# Mutating a nanobody against a bacterial NifU-domain protein

The target was a bacterial NIF system FeS cluster assembly NifU C-terminal domain-containing protein.

Target sequence: MDTSTETVITITDEALEQITALRDQEAIPGLALGIRISGVGSQGFIYETAFLRPEDVDDGDHIEEHATIPVAIPQESVDQLRGSVLDLTPDTGGLVLRNPNPATPPLGDPSEDLELEGSVEERIRTLLDKRINPAIASHGGIATLVRVELPLAYLELGGGCQGCGLAAMTLRQGIEATIKDQIPEIDEVVDVTNHDLGENPFYV

Starting nanobody, numbered sequentially along the chain: EVQLVESGGGLVQPGRSLTLSCAASGFTVRNHAMGWYRQAPGKQRELVAAILGSTIIYADSVKGRFTISRDNAKNSIYLQMNSLRPEDTALYYCAAFFLELNETYWGQGTQVTVSS

Modelled complex:
Amino acid sequence: MDTSTETVITITDEALEQITALRDQEAIPGLALGIRISGVGSQGFIYETAFLRPEDVDDGDHIEEHATIPVAIPQESVDQLRGSVLDLTPDTGGLVLRNPNPATPPLGDPSEDLELEGSVEERIRTLLDKRINPAIASHGGIATLVRVELPLAYLELGGGCQGCGLAAMTLRQGIEATIKDQIPEIDEVVDVTNHDLGENPFYV
Amino acid sequence: EVQLVESGGGLVQPGRSLTLSCAASGFTVRNHAMGWYRQAPGKQRELVAAILGSTIIYADSVKGRFTISRDNAKNSIYLQMNSLRPEDTALYYCAAFFLELNETYWGQGTQVTVSS
């Protein structure tokens, strides 16, 4: 019976009928539907779709069968496409890919080797130096560890990470998410950037 | 295509209430920092309220009077404005920030006028 218990994407019946009709217009036997993520743009992931001849499907591609057509997905796109639904828009009848995965990943590349050794404080400093600060520098931001009082980490945020704008809010959330993901002892990151009255007891 | 469509503005008397709505399309409001900005004539655009995840911030001038909220099912954010004052008169904009693009997207704005 079906040896694949899970497909990467779902194609609605309505979309499948449209895709099959388009494939049949090509009058080429054996066409697969290729889907890949080619990048991230202003509206989220950038998708490329094409009908592929069997010889054009890469040997390493993930192949899944959808009733009338095989779908080929490059391995690097599989995780980011997982759970997506290929559907028709009700208004135009055009194809749309509804993707549940966010296009804005956590700060830095989580697949990079990052050796976090030593105390909680030492590991946080390494994480800031090697992953967080490189990722936020392009937004003009910087984060500095002030102290650790478990389960709290106290950071001073500068540049683009300061203020009340949407960009600053987003950067602060990304920093906290990255620390909590990599440093299990930390439950909360506290921003101590405010230097108004009494916030600097070493005013010397 | 990313679109933000504000509605709910109008002319109201001081002390009354008004609710602004912002319907988003082309992205999911759940995953983005979103907020309301306003711009009065001759002034710079300023943040009024923002929401990201469970975190909400307000400008000092509106704390206790305005409430931002998000409805993920309707892909929308709202601004409940209570105890309106003439100084709240402005063009109110919905905004969303996209980190990987380092870009803020804006709606066209909805006018709120508070006068006797």

Every structure and binding outcome here was computed, not measured.

## The CDR2 and CDR3 contacts

The first trial introduced G26T+L52W+T55W into the binder. L52 had rested against target M169 and Q173, and T55 against M169, while G26 had no stable contact. The mutations were expected to lower affinity relative to the parent sequence, the best design so far, and were dropped. The variant could not be placed reliably on the target, perhaps because two tryptophans crowded one patch of helix.

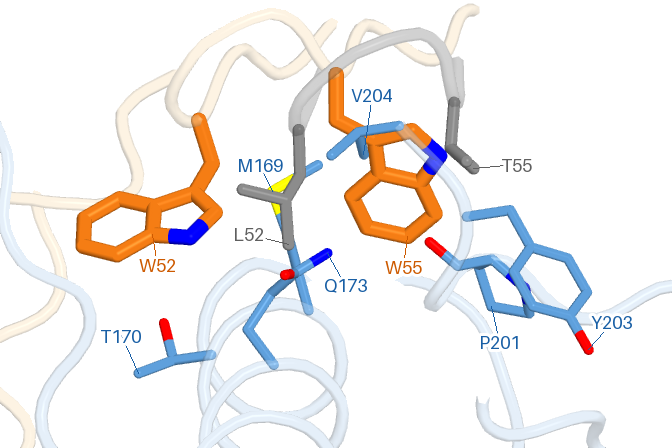
L52W+T55W, with old side chains gray, new ones orange and target residues, including M169, T170 and Q173, blue. These views use one predicted model apiece and draw its polar contacts as dashes; some don't hold up in repeat predictions, and the text doesn't count them.

Trial 2 made L99D+E100Y+L101E in CDR3. Only L99 had consistently touched the target, at H139 and T170, with a backbone hydrogen bond to H139. The variant showed poorer predicted binding and was set aside. Its pose was uncertain, though putting a charge in place of a packed leucine may have been costly.

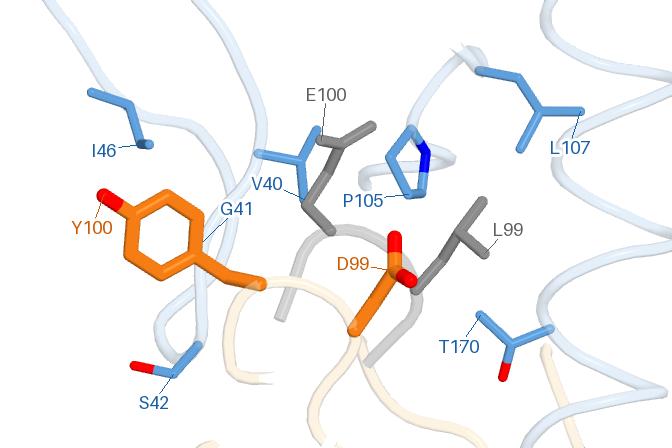
L99D+E100Y, with target V40, G41, S42, P105, L107 and T170.

Trial 3 combined G35D+L52Q+E103Y. G35 had grazed target L166, L52 had lain against target M169 and Q173, and E103 had no regular partner. The result was predicted to be a far looser binder than the parent sequence, which stayed. No dependable pose emerged, but an aspartate beside the target's hydrophobic L166 was a plausible liability.

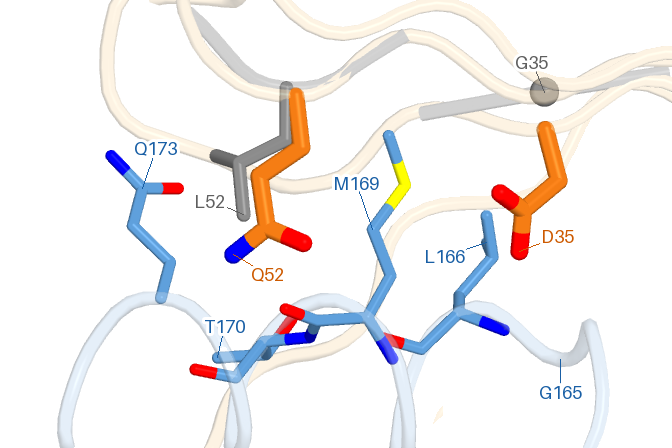
G35D+L52Q laid onto the earlier pose, with target L166, M169, T170 and Q173.

Trial 4 tested I57E, at a CDR2 residue that had contacted target C164. The predicted effect on affinity was beneficial, and the mutation entered the parent sequence. The binder shifted, with E57 lying against target M169 and forming a salt bridge to R172. Glutamate probably suited this site because its methylene groups can pack while its carboxylate reaches a positive charge.

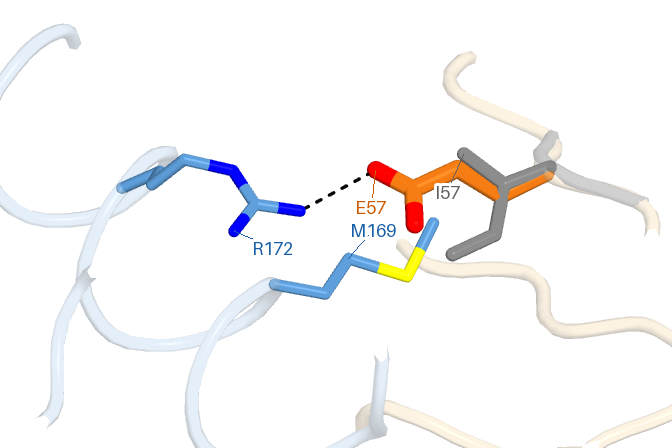
I57E beside target M169 and R172, with the old binder laid onto the new pose.

In trial 5, L99Y replaced the leucine that touched target H139 and T170. Predicted binding stayed about level, so the parent sequence kept its leucine. The tyrosine retained both contacts, made a backbone hydrogen bond to H139 and reached target L107 and L171. The contacts did not explain why this wider footprint brought no clear gain.

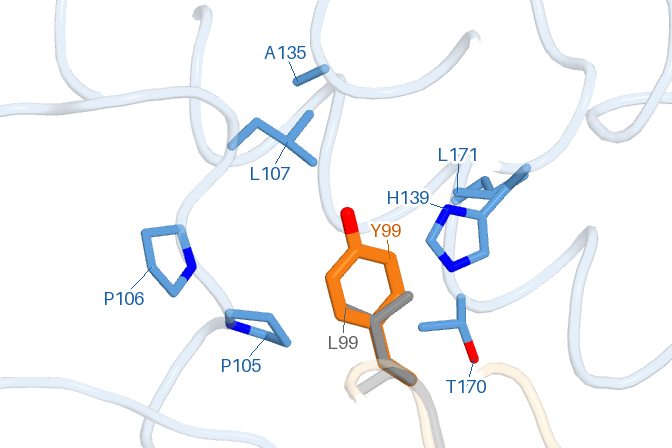
L99Y near target L107, H139, T170 and L171, with the old binder laid onto the new pose.

## CDR1 alongside the other loops

Trial 6 made G35V+L52G+L99Q. G35 had brushed target L166, and L99 had met target H139 and T170. L52 had covered target M169, T170 and Q173, with a backbone hydrogen bond to the last. In the prediction, this set greatly underperformed the parent sequence and was discarded. Its placement was unreliable, though removing both leucines likely stripped away useful hydrophobic packing.

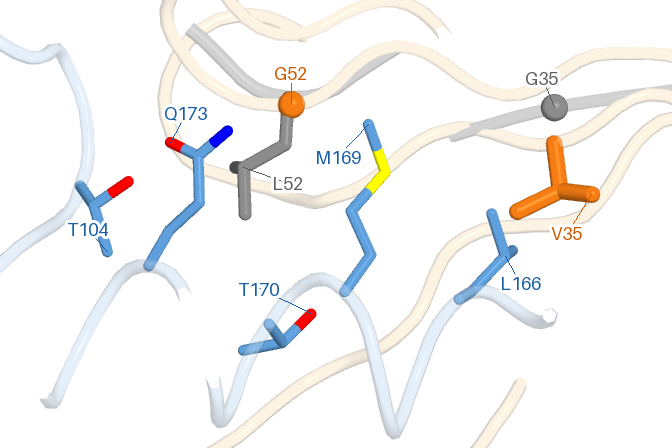
G35V+L52G laid onto the earlier pose, with target L166, M169, T170 and Q173.

Trial 7 brought R30G+F97H+L99Y. R30 had lacked a stable contact, F97 had sat on target L166, A167 and T170, and L99 on target H139 and T170. These mutations were expected to raise affinity, and all were carried forward.

In a shifted pose, H97 kept the phenylalanine's partners, Y99 met target P105, L107 and T170, and G30 skimmed the target's P100–P102 loop. The binder's unchanged N31 now touched target F45 and hydrogen-bonded to the backbone of target N99 and N101. Glycine may have let CDR1 approach that loop, although the gain could not be assigned to one mutation.

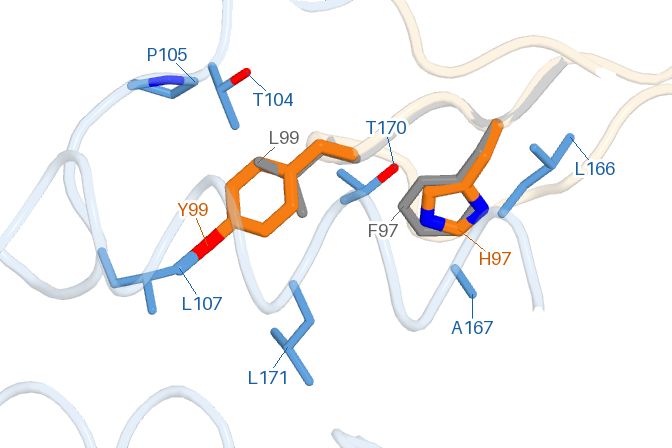
F97H+L99Y near target P105, L107, L166 and T170, with the old binder laid onto the new pose.

Trial 8 applied M34V+L52F+T55E. M34 had grazed target L166, L52 had contacted target P102, M169 and Q173, and T55 had touched M169. The variant showed better predicted binding and became the parent sequence.

V34 remained marginal, while F52 kept the leucine's contacts and added target T170 and a backbone hydrogen bond to Q173. E55 lay against Q173 and hydrogen-bonded to it, despite the like charge of target E176 nearby. Fuller coverage of the helix may explain the joint gain.

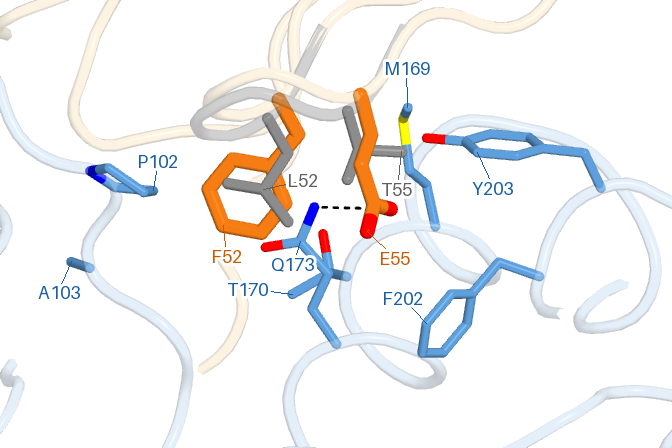
L52F+T55E, with target P102, M169, T170 and Q173.

Trial 9 examined T28P+S54R+E100Y. T28 had lightly touched target N99, S54 had no steady partner, and E100 had rested on target G41 and S42. The resulting binder was modelled as far looser than the parent sequence and was not kept. P28 brushed target Q43, R54 found no lasting contact, and Y100 added packing and a hydrogen bond to the backbone of target V40. These contacts offered no clear reason for the loss.

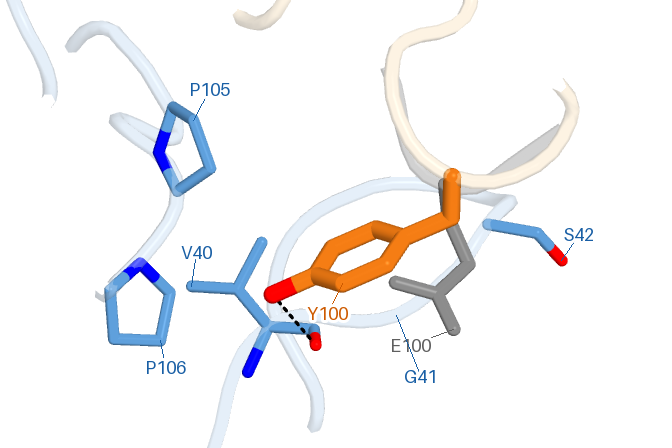
E100Y, with target V40, G41, S42, P105 and P106.

Trial 10 tried T28P+I56T+E100Y, replacing the same T28 and E100 along with I56, which had just reached target M169. The predicted effect was strongly detrimental, leaving the parent sequence unchanged. T56 still grazed M169, Y100 again bonded to the backbone of target V40, and binder E55 lost its packing against target Q173. The mutations shared with trial 9 were the likeliest cause: proline may have constrained CDR1, or tyrosine may have fitted poorly, but neither was tested alone.

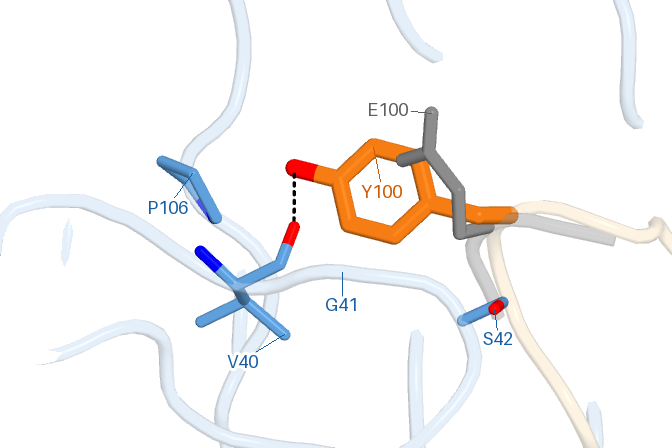
E100Y, with target V40, G41, S42 and P106.

## The base of CDR3 and the target's proline-rich loop

Trial 11 made T104D, at a binder position with no persistent target contact. Predicted binding rose, and the mutation joined the parent sequence. D104 only grazed target L166, while hydrogen bonds from the F52 backbone to target Q173 and from H97 to target T170 disappeared. The contacts left this gain unexplained.

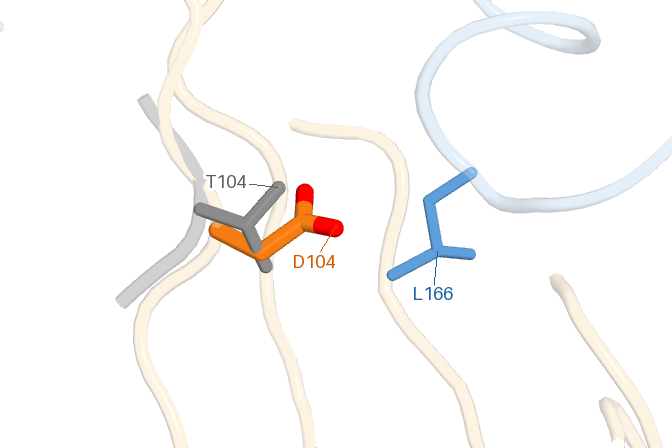
T104D beside target L166.

Trial 12 introduced G30R+F52L+Y99F. G30 had skimmed target P100–P102, and F52 had spanned target P102, M169, T170 and Q173. Y99 had touched target P105, H139, T170 and L171, with a backbone hydrogen bond to H139. The set was predicted to fall far short of the parent sequence and was rejected.

The pose moved, R30 met target Q80, and L52 held only M169 and Q173. F99 exchanged target P105 for L107, and binder N31 lost its hold on target F45, N99 and N101. Disengagement from the proline-rich loop probably contributed to the decline.

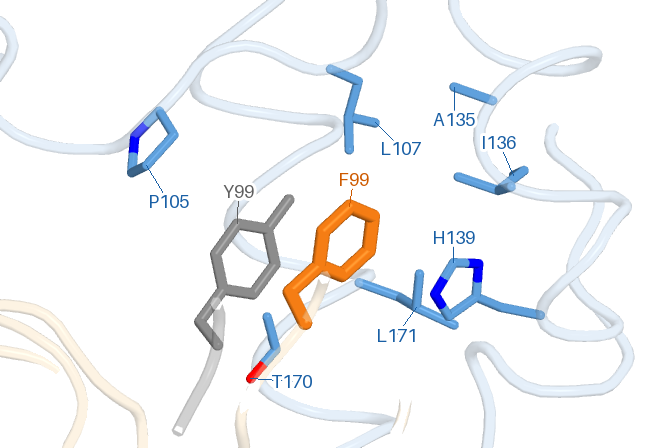
Y99F, with target P105, L107, H139, T170 and L171.

## Around the target's Q173 and H139

Trial 13 combined E55D+Y99F+N102D. E55 had leaned on target Q173 and N102 on target H139, while Y99 had the contacts just described. The mutations were expected to lower affinity and were not retained. D55 only brushed target M169 and Q173, F99 kept its packing but lost the backbone hydrogen bond, and D102 still touched H139. Aspartate may have been too short at position 55, though any of the changes could have contributed.

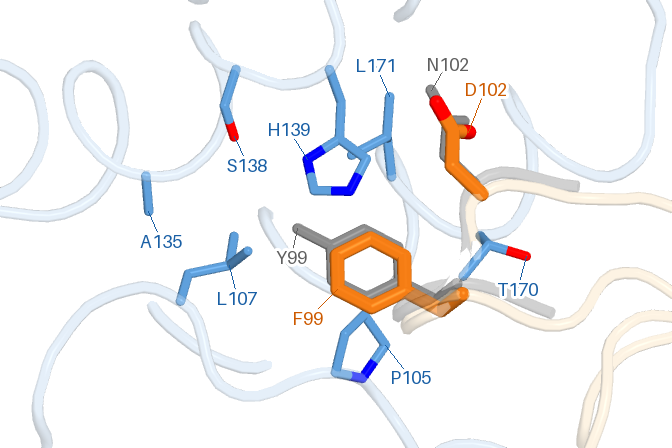
Y99F+N102D, with target P105, S138, H139, T170 and L171.

Trial 14 tested E55M, replacing the glutamate against target Q173. The variant showed poorer predicted binding, so glutamate stayed. M55 contacted target M169 as well as Q173, and binder L47 gained target C164. The extra packing did not account for the result; perhaps this site preferred a polar tip.

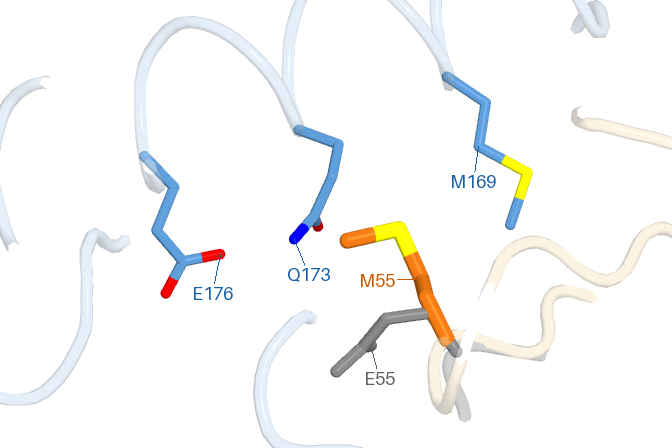
E55M, with target M169, Q173 and E176.

In trial 15, N102Y replaced the asparagine resting on target H139. This gave a predicted looser binder than the parent sequence, and it was dropped. Y102 touched target S138 and H139 and hydrogen-bonded to S138. Elsewhere, binder L47 traded target G165 for C164, and Y99 lost its backbone hydrogen bond to H139. The bulky ring may have disturbed more than it added.

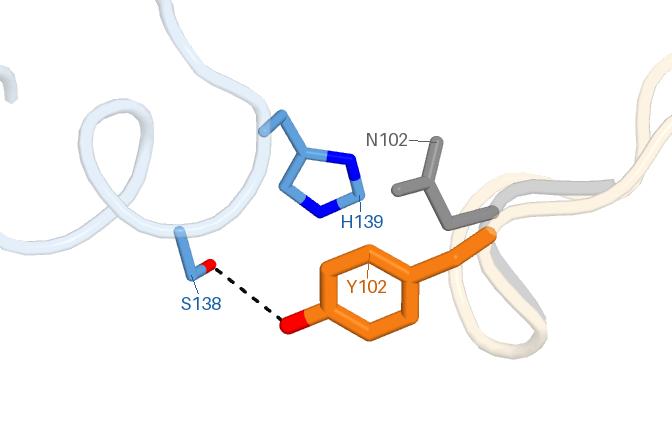
N102Y, with target S138 and H139.

Trial 16 isolated F52L, removing the ring that lay against target P102, M169, T170 and Q173. The computed effect on affinity was strongly detrimental, and phenylalanine remained. Leucine preserved the helix contacts but lost P102, while binder L47 gained target C164. The larger, flat ring probably mattered because it bridged the target's helix and loop.

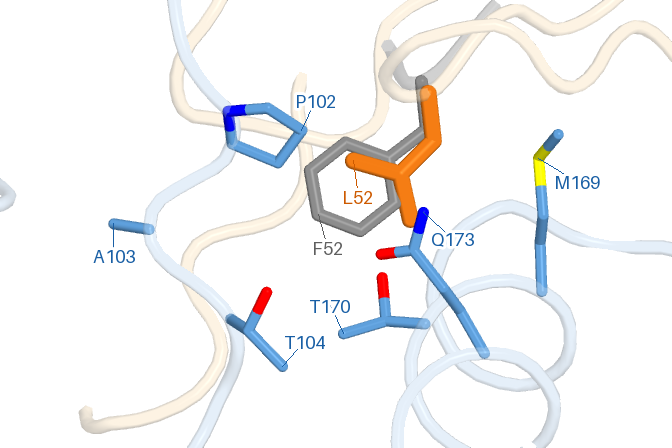
F52L, with target P102, M169, T170 and Q173.

## The whole interface

The best design came from trial 11 and carried R30G+M34V+L52F+T55E+I57E+F97H+L99Y+T104D. It was predicted to bind far better than the starting nanobody, with a confidently modelled interface.

Final sequence: EVQLVESGGGLVQPGRSLTLSCAASGFTVGNHAVGWYRQAPGKQRELVAAIFGSEIEYADSVKGRFTISRDNAKNSIYLQMNSLRPEDTALYYCAAHFYELNEDYWGQGTQVTVSS

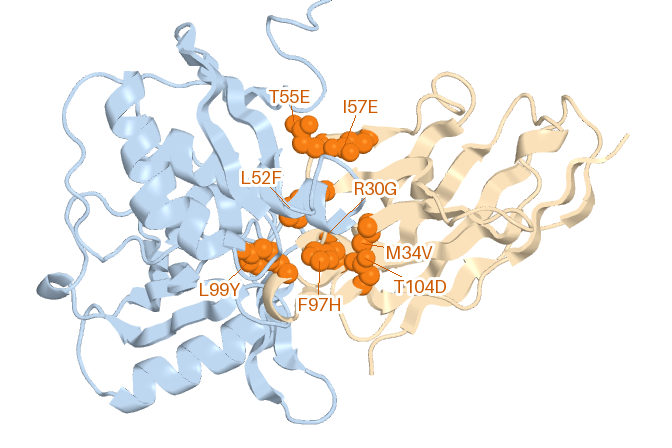
The final complex, with the target pale blue, the binder pale orange and side chains that differ from the start as orange spheres.

The predictions favored a binder that covered the target's L166–Q173 helix while holding its proline-rich loop. Binder A33, Y37 and H97 surrounded target L166, A50 met target M169, and Y99 reached target P105 and H139. Next to a small G30, N31 hydrogen-bonded to the loop's backbone. Single mutations supported phenylalanine at binder position 52, glutamate at 57 facing target R172, glutamate over methionine at 55, asparagine over tyrosine at 102 and, for unclear reasons, aspartate at 104.

The predictions argued against shrinking F52. They also disfavored combinations containing larger residues at 35, tryptophans at 52 and 55, aspartate, glutamine or phenylalanine at 99, or T28P+E100Y, although individual blame remained uncertain. Added contacts alone did not reliably improve predicted binding.